# Reading a minibinder's interface with a Holospora Rap1a domain protein

The binder covered a largely helical surface of a Rap1a immunity protein domain-containing protein from Holospora, where a hydrophobic patch lay among positively charged side chains.

Target sequence: MQKIFKIFLWAISLQAYSAGADLIFWIRSTEKRLCGDPVQCQRYLALSPKGKAVVLQALLRRSEYVGRISEIQVINWILKEYQCS

Starting sequence of the 78-residue minibinder: MSSERERIVIEILKSFLRSVMKDGFTSSVIAKAASRFRESGLDEGVDDVLELIKDLKEMPEEEQRQIVVLLLEVLESQ

Predicted complex (target, then binder):
């Protein structure tokens, strides 16, 4: 119950046409952290746009992992349901 | 949040990524990671590993290696 409620609140803030502003902020913060180490930074920056997305998605899933796989899946389900309906 | 559960997930992922660097995405490497997630009560971690593998296999092999190395470096620096 509490986890699902948090997912809906997070998803609602994204859908409020700040258009993933929280996600964009997280991405920027994560890239800044990766680039704190020159070797990690060079390796990340050399990836294709899709490769960067794979890294960021994996880190997002990890950062939310404690009971949070459902959160990502629920967000994906909400987006798919919204598009299909 | 359970920092113990997060620590367990990180250790399983690090071990998995080290095994991928050594042996590739063999069924043995995948099964071991899945078993460790299940033994730890983290059955949903199996789905995350499978999704990561699916995403990685869409990339060129050289990029797959660079992504695995980067993720392992990040997780080990935590």

The target's patch included Leu47, Val54, Val55, Ala58 and Leu59, with Arg43, Lys50, Arg61 and Arg62 around it. The binder's fourth helix lay across the patch, with its first and third helices alongside. Every structure here, and every gain, loss or tie, was computed rather than measured. Each mutant was built from and compared with the baseline, the best design up to that point.

## 1. E44M and L70W

Binder Glu44, in helix 3, grazed target Tyr65, while Leu70, in helix 4, nestled against target Gln40, Tyr44 and Val55. The pair was predicted to impair binding. No reliable complex emerged; tryptophan may have been too bulky, but the changes could not be separated.

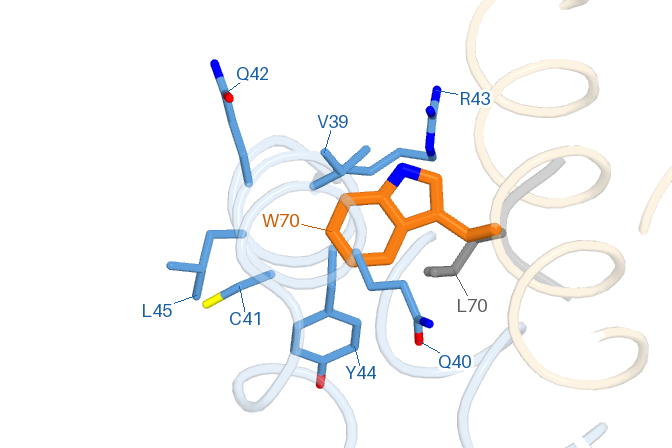
L70W overlaid on the baseline pose near target Gln40, Arg43 and Tyr44, with the old side chain gray, the new one orange and target residues blue. Throughout, dashed lines are the polar contacts of just the one model drawn; only those that persist from model to model count as bonds in the text.

## 2. I67R and E73R

In helix 4, Ile67 lay against target Leu47, Gly51, Val54 and Val55, and Glu73 formed a salt bridge with target Arg43. Predicted binding suffered, and the binder's placement became uncertain. Burying a charge in the patch or facing arginine with arginine could each explain this.

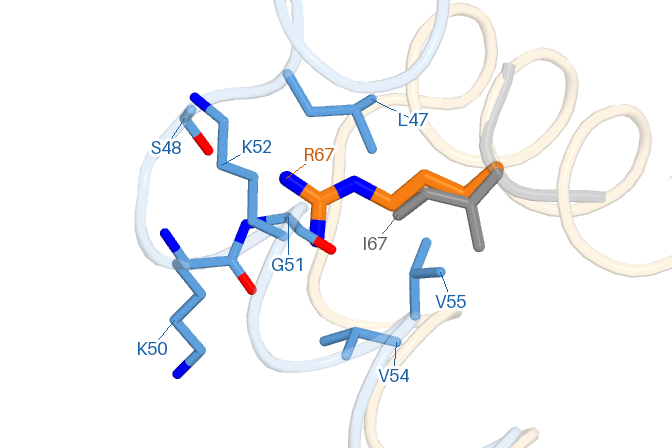
I67R overlaid on the baseline pose near target Leu47, Gly51, Val54 and Val55.

## 3. S2N

Binder Ser2, in the N-terminal loop, made no lasting target contact. Asparagine left predicted binding essentially unchanged. It also stayed off the target, so the baseline was kept.

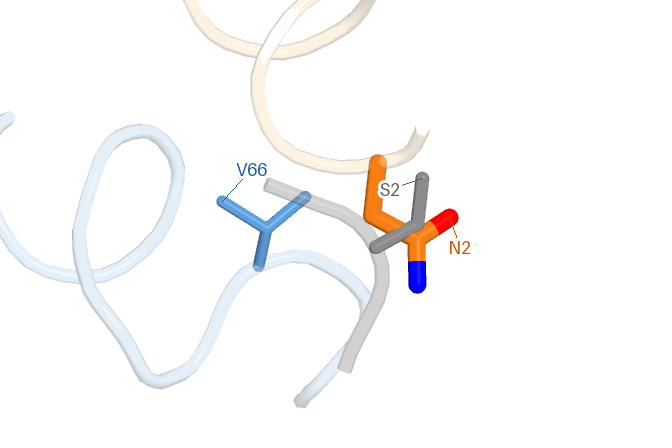
S2N with target Val66.

## 4. V9L and E44I

Val9, in helix 1, rested against target Tyr65, which binder Glu44 only brushed. Together these changes were predicted to impair binding. The model gave no dependable arrangement, leaving the cause unexplained.

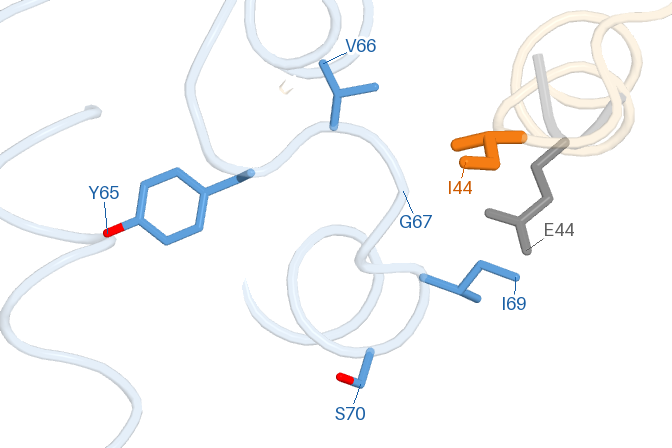
E44I near target Tyr65, Val66 and Ile69.

## 5. D48E and I67E

Asp48, in helix 3, lightly touched target Arg61, Tyr65 and Ile69, while binder Ile67 sat in the hydrophobic patch. The prediction was impaired binding, without a trustworthy pose. A carboxylate is costly to bury, making I67E the likelier cause, though neither change was tested alone.

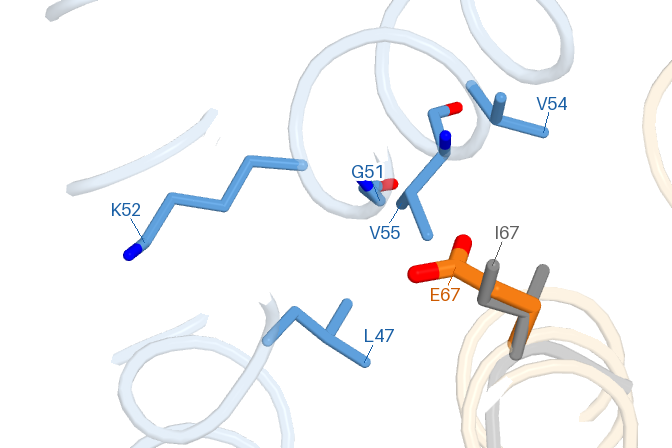
I67E overlaid on the baseline pose near target Leu47, Val54 and Val55.

## 6. D48R and L70K

This mutant replaced Asp48, near target Arg61, and Leu70, against target Gln40, Tyr44 and Val55. It was predicted to impair binding and could not be placed reliably. Both changes brought positive charge toward an already positive surface, and lysine probably also suited leucine's snug site poorly.

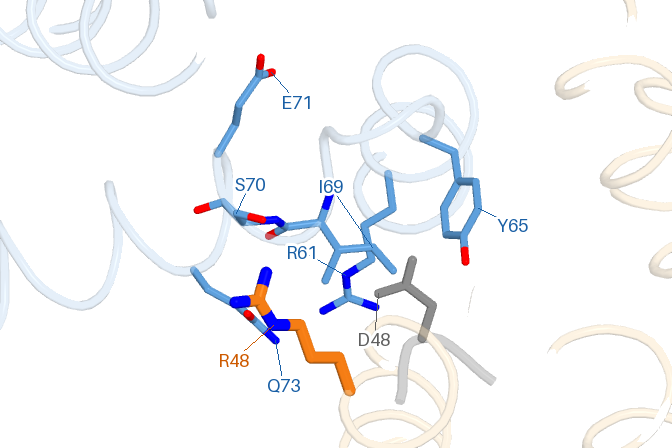
D48R overlaid on the baseline pose near target Arg61, Tyr65 and Glu71.

## 7. E63F and V74T

Glu63, early in helix 4, touched target Leu47 and hydrogen-bonded to the backbone and side chain of target Ser48. Binder Val74 contacted target Leu59. Modelled binding was impaired, with no convincing complex. Phenylalanine cannot make those hydrogen bonds, and threonine adds polarity to a hydrophobic contact; either could have mattered.

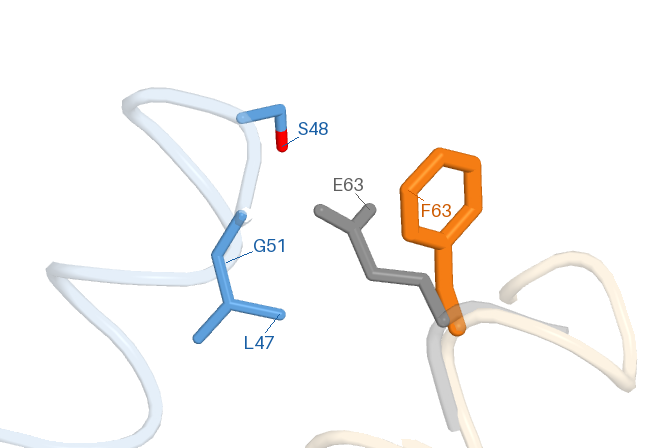
E63F overlaid on the baseline pose near target Leu47, Ser48 and Gly51.

## 8. E63P

Here only Glu63, the partner of target Ser48, was replaced. Proline was predicted to impair binding, and the pose was unresolved. Proline is often tolerated at the start of a helix, so the missing hydrogen bonds were a plausible cause.

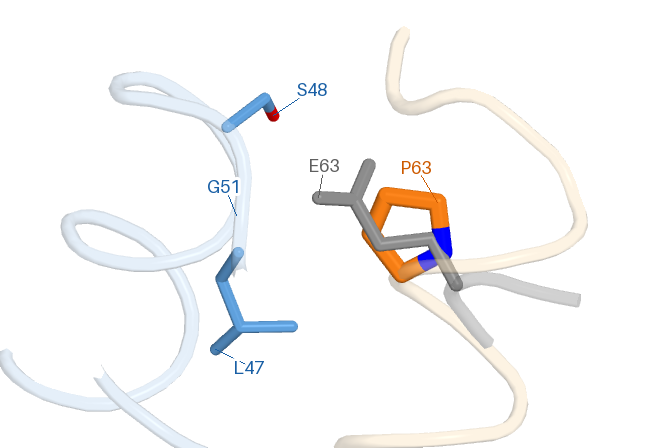
E63P overlaid on the baseline pose near target Leu47 and Ser48.

## 9. E63Y

Tyrosine took the place of Glu63 beside target Leu47 and Ser48. Impaired binding was the prediction, again without a credible pose. Tyrosine can hydrogen-bond, so the results at this position suggested a need for glutamate's particular reach and carboxylate.

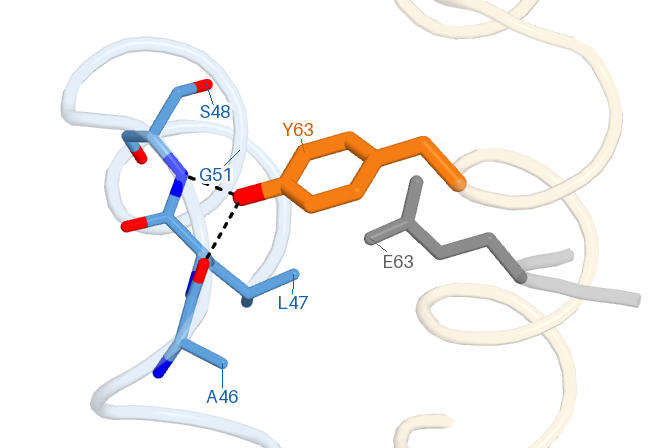
E63Y near target Ala46, Leu47, Ser48 and Gly51.

## 10. M59E and V69R

Met59, in the loop before helix 4, leaned against target Lys50 and Gly51, and binder Val69 touched target Arg43. This mutant was predicted to improve binding greatly and became the baseline.

Glu59 formed a salt bridge with target Lys50 and contacted target Val54. Arg69 still touched Arg43, despite their like charges. Elsewhere, binder Asp48 gained a salt bridge to target Arg62, which binder Leu75 no longer touched, and Glu63 settled against target Ser48. Better charge pairing probably helped, although this mutant alone could not divide the credit.

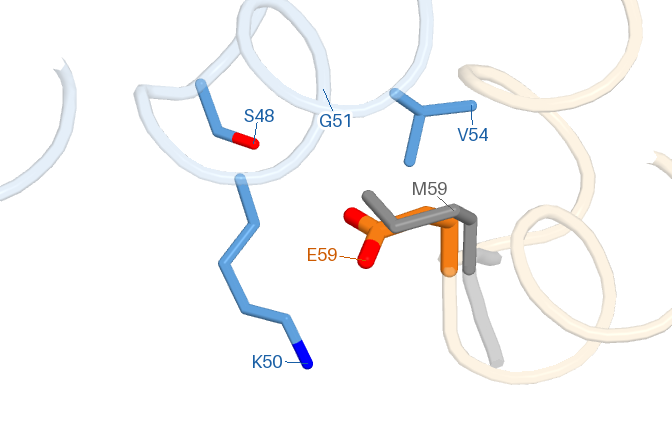
M59E with target Ser48, Lys50, Gly51 and Val54.

## 11. L70W

Tryptophan was tried alone at Leu70, which lay against target Gln40, Tyr44 and Val55. Predicted binding was severely impaired, and no reliable pose remained. The site likely had room for leucine but not for a large, rigid indole.

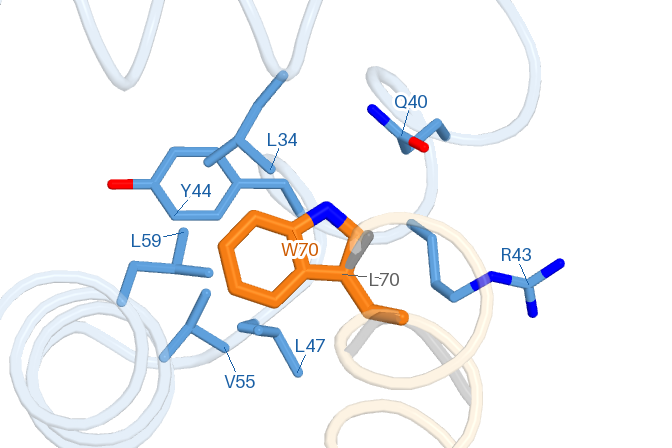
L70W overlaid on the baseline pose near target Leu34, Gln40, Tyr44 and Val55.

## 12. L52Y and E73D

Leu52, in helix 3, skimmed target Val54, Ala58 and Arg61, while binder Glu73 paired with target Arg43. The combination was predicted to impair binding sharply. Tyr52 reached Ala58, and Asp73 kept the salt bridge and touched target Gln40. Binder Glu51 gained a bridge to Arg61, but Leu56 lost Val54. The ring may have disturbed nearby packing, though the contacts did not explain so large a loss.

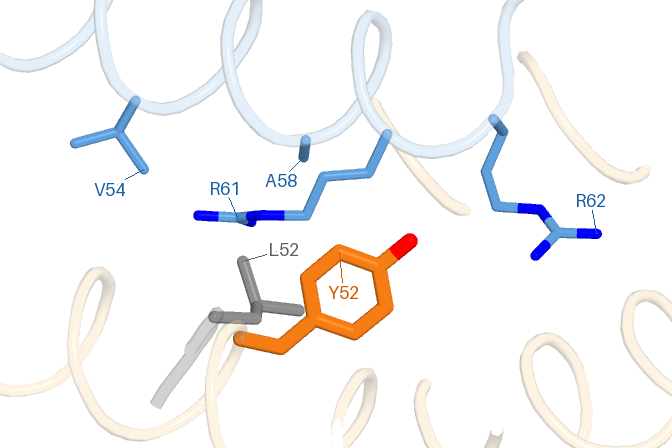
L52Y with target Val54, Ala58, Arg61 and Arg62.

## 13. Q66N

Gln66, in helix 4, hydrogen-bonded to target Arg43. Shortening it made no appreciable difference to predicted binding. Asn66 lost the bond and only grazed target Leu47, suggesting that the bond was dispensable. The baseline retained glutamine.

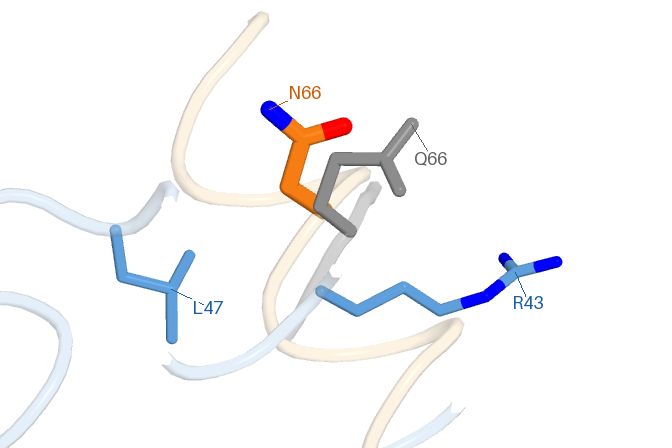
Q66N with target Arg43 and Leu47.

## 14. E51Q

Glu51, in helix 3, lay against target Arg61, though in this baseline without its original salt bridge. Glutamine was predicted to improve binding and was carried forward. It preserved the contact, and binder Leu13 newly reached target Arg62. Removing a charge near binder Asp48 and Asp55 may have eased repulsion within the helix.

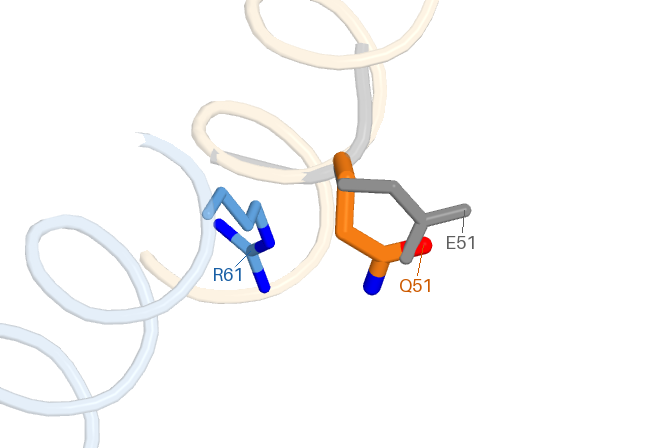
E51Q with target Arg61.

## 15. D48S and E73Q

Binder Asp48 touched target Arg61 and bridged to Arg62, while Glu73 bridged to target Arg43. Neutralizing both was predicted to impair binding. Ser48 on the binder made no steady contact, whereas Gln73 hydrogen-bonded to target Asp37 and Arg43 and touched Gln40. Binder Val9 lost target Arg62, and Leu71 lost Val55. The new hydrogen bonds apparently did not compensate for these losses.

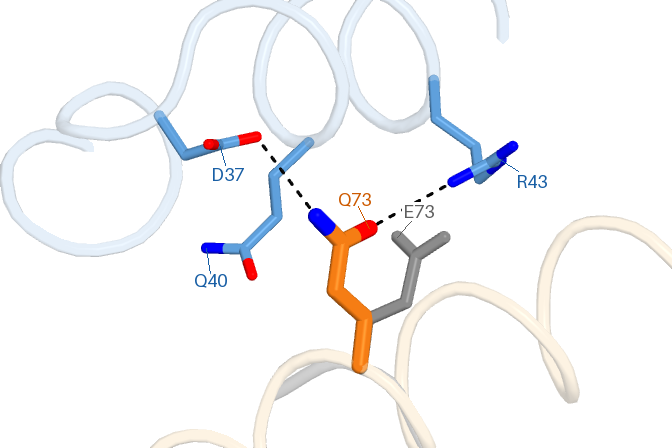
E73Q with target Asp37, Gln40 and Arg43.

## 16. R69V

Binder Arg69, close to the like charge of target Arg43, was returned to valine. Predicted binding held about level, and the baseline kept arginine. Valine also touched Arg43. This pointed to M59E as the main source of the gain in mutant 10.

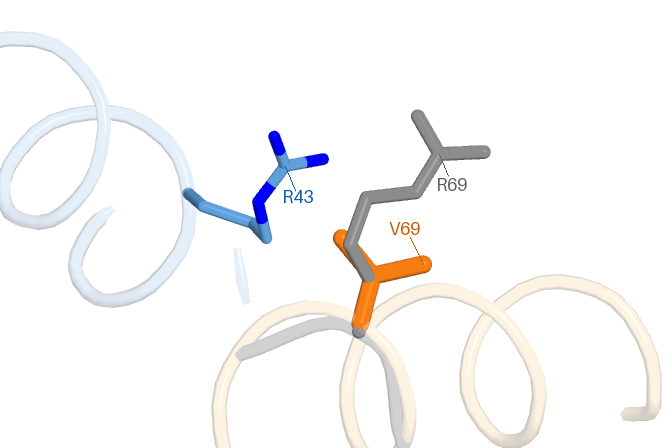
R69V with target Arg43.

## 17. D48N

Asp48, against target Arg61 and paired with Arg62, became its neutral amide. This small change was predicted to impair binding markedly. Asn48 still touched Arg61, but its bridge to Arg62 vanished, as did the contacts of binder Glu6 and Val9 with that arginine. The carboxylate probably held Arg62 in place for helix 1, although that did not explain the milder loss with serine in mutant 15.

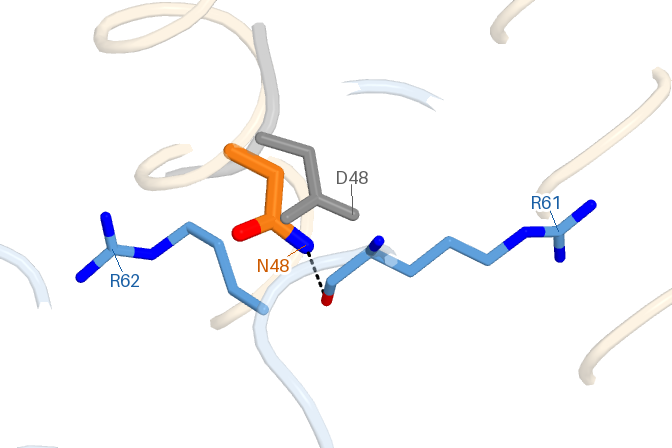
D48N with target Arg61 and Arg62, the baseline binder overlaid on the new pose.

## 18. L52F and S77K

Binder Leu52 lightly contacted target Val54, Ala58 and Arg61, and Ser77, late in helix 4, had no regular partner. The prediction for this pair was impaired binding. Phe52 pressed against Val54 and Ala58, and Lys77 bridged to target Asp37, but binder Val9 and Leu13 both lost target Arg62. As with tyrosine, a ring at position 52 may have displaced its neighbors, though neither was tested alone.

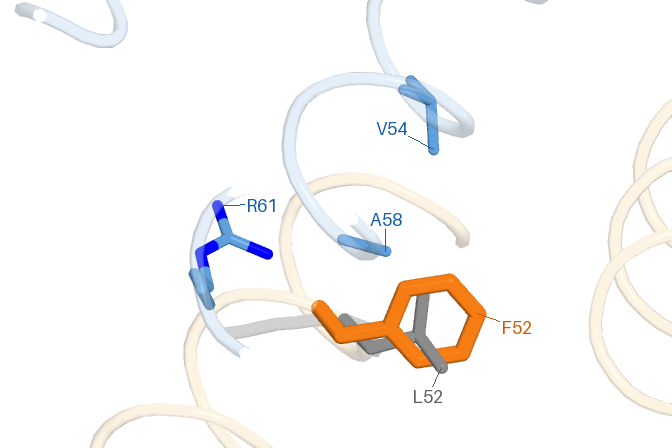
L52F with target Val54, Ala58 and Arg61.

## What the predictions favor

The best design was mutant 14, carrying E51Q, M59E and V69R. It had a confidently modelled interface and was predicted to bind far better than the start.

Final sequence: MSSERERIVIEILKSFLRSVMKDGFTSSVIAKAASRFRESGLDEGVDDVLQLIKDLKEEPEEEQRQIVRLLLEVLESQ

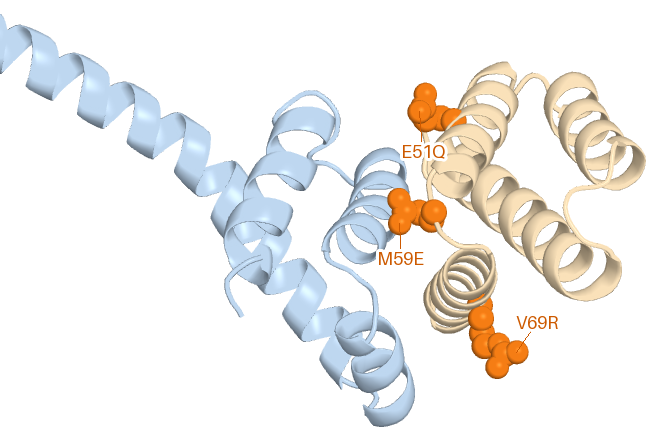
The final complex, with the target pale blue, the binder pale orange and side chains that differ from the start as orange spheres.

The predictions favored an aliphatic core on binder helix 4, with Ile67, Leu70, Leu71 and Val74 covering the target's hydrophobic patch. Around it, they favored well-placed carboxylates: Asp48 for target Arg62, Glu59 for target Lys50 and Glu63 for target Ser48. Glu73 paired with target Arg43, though its contribution was never isolated. Acid was not preferred everywhere, since neutral glutamine did better at binder position 51, and positions 2, 66 and 69 tolerated the substitutions tried.

The clearest things to avoid were tryptophan at binder position 70, loss of the charge at 48, and proline or an aromatic ring at 63. Paired changes also argued, less firmly, against charges at 67 or 70 and rings at 52.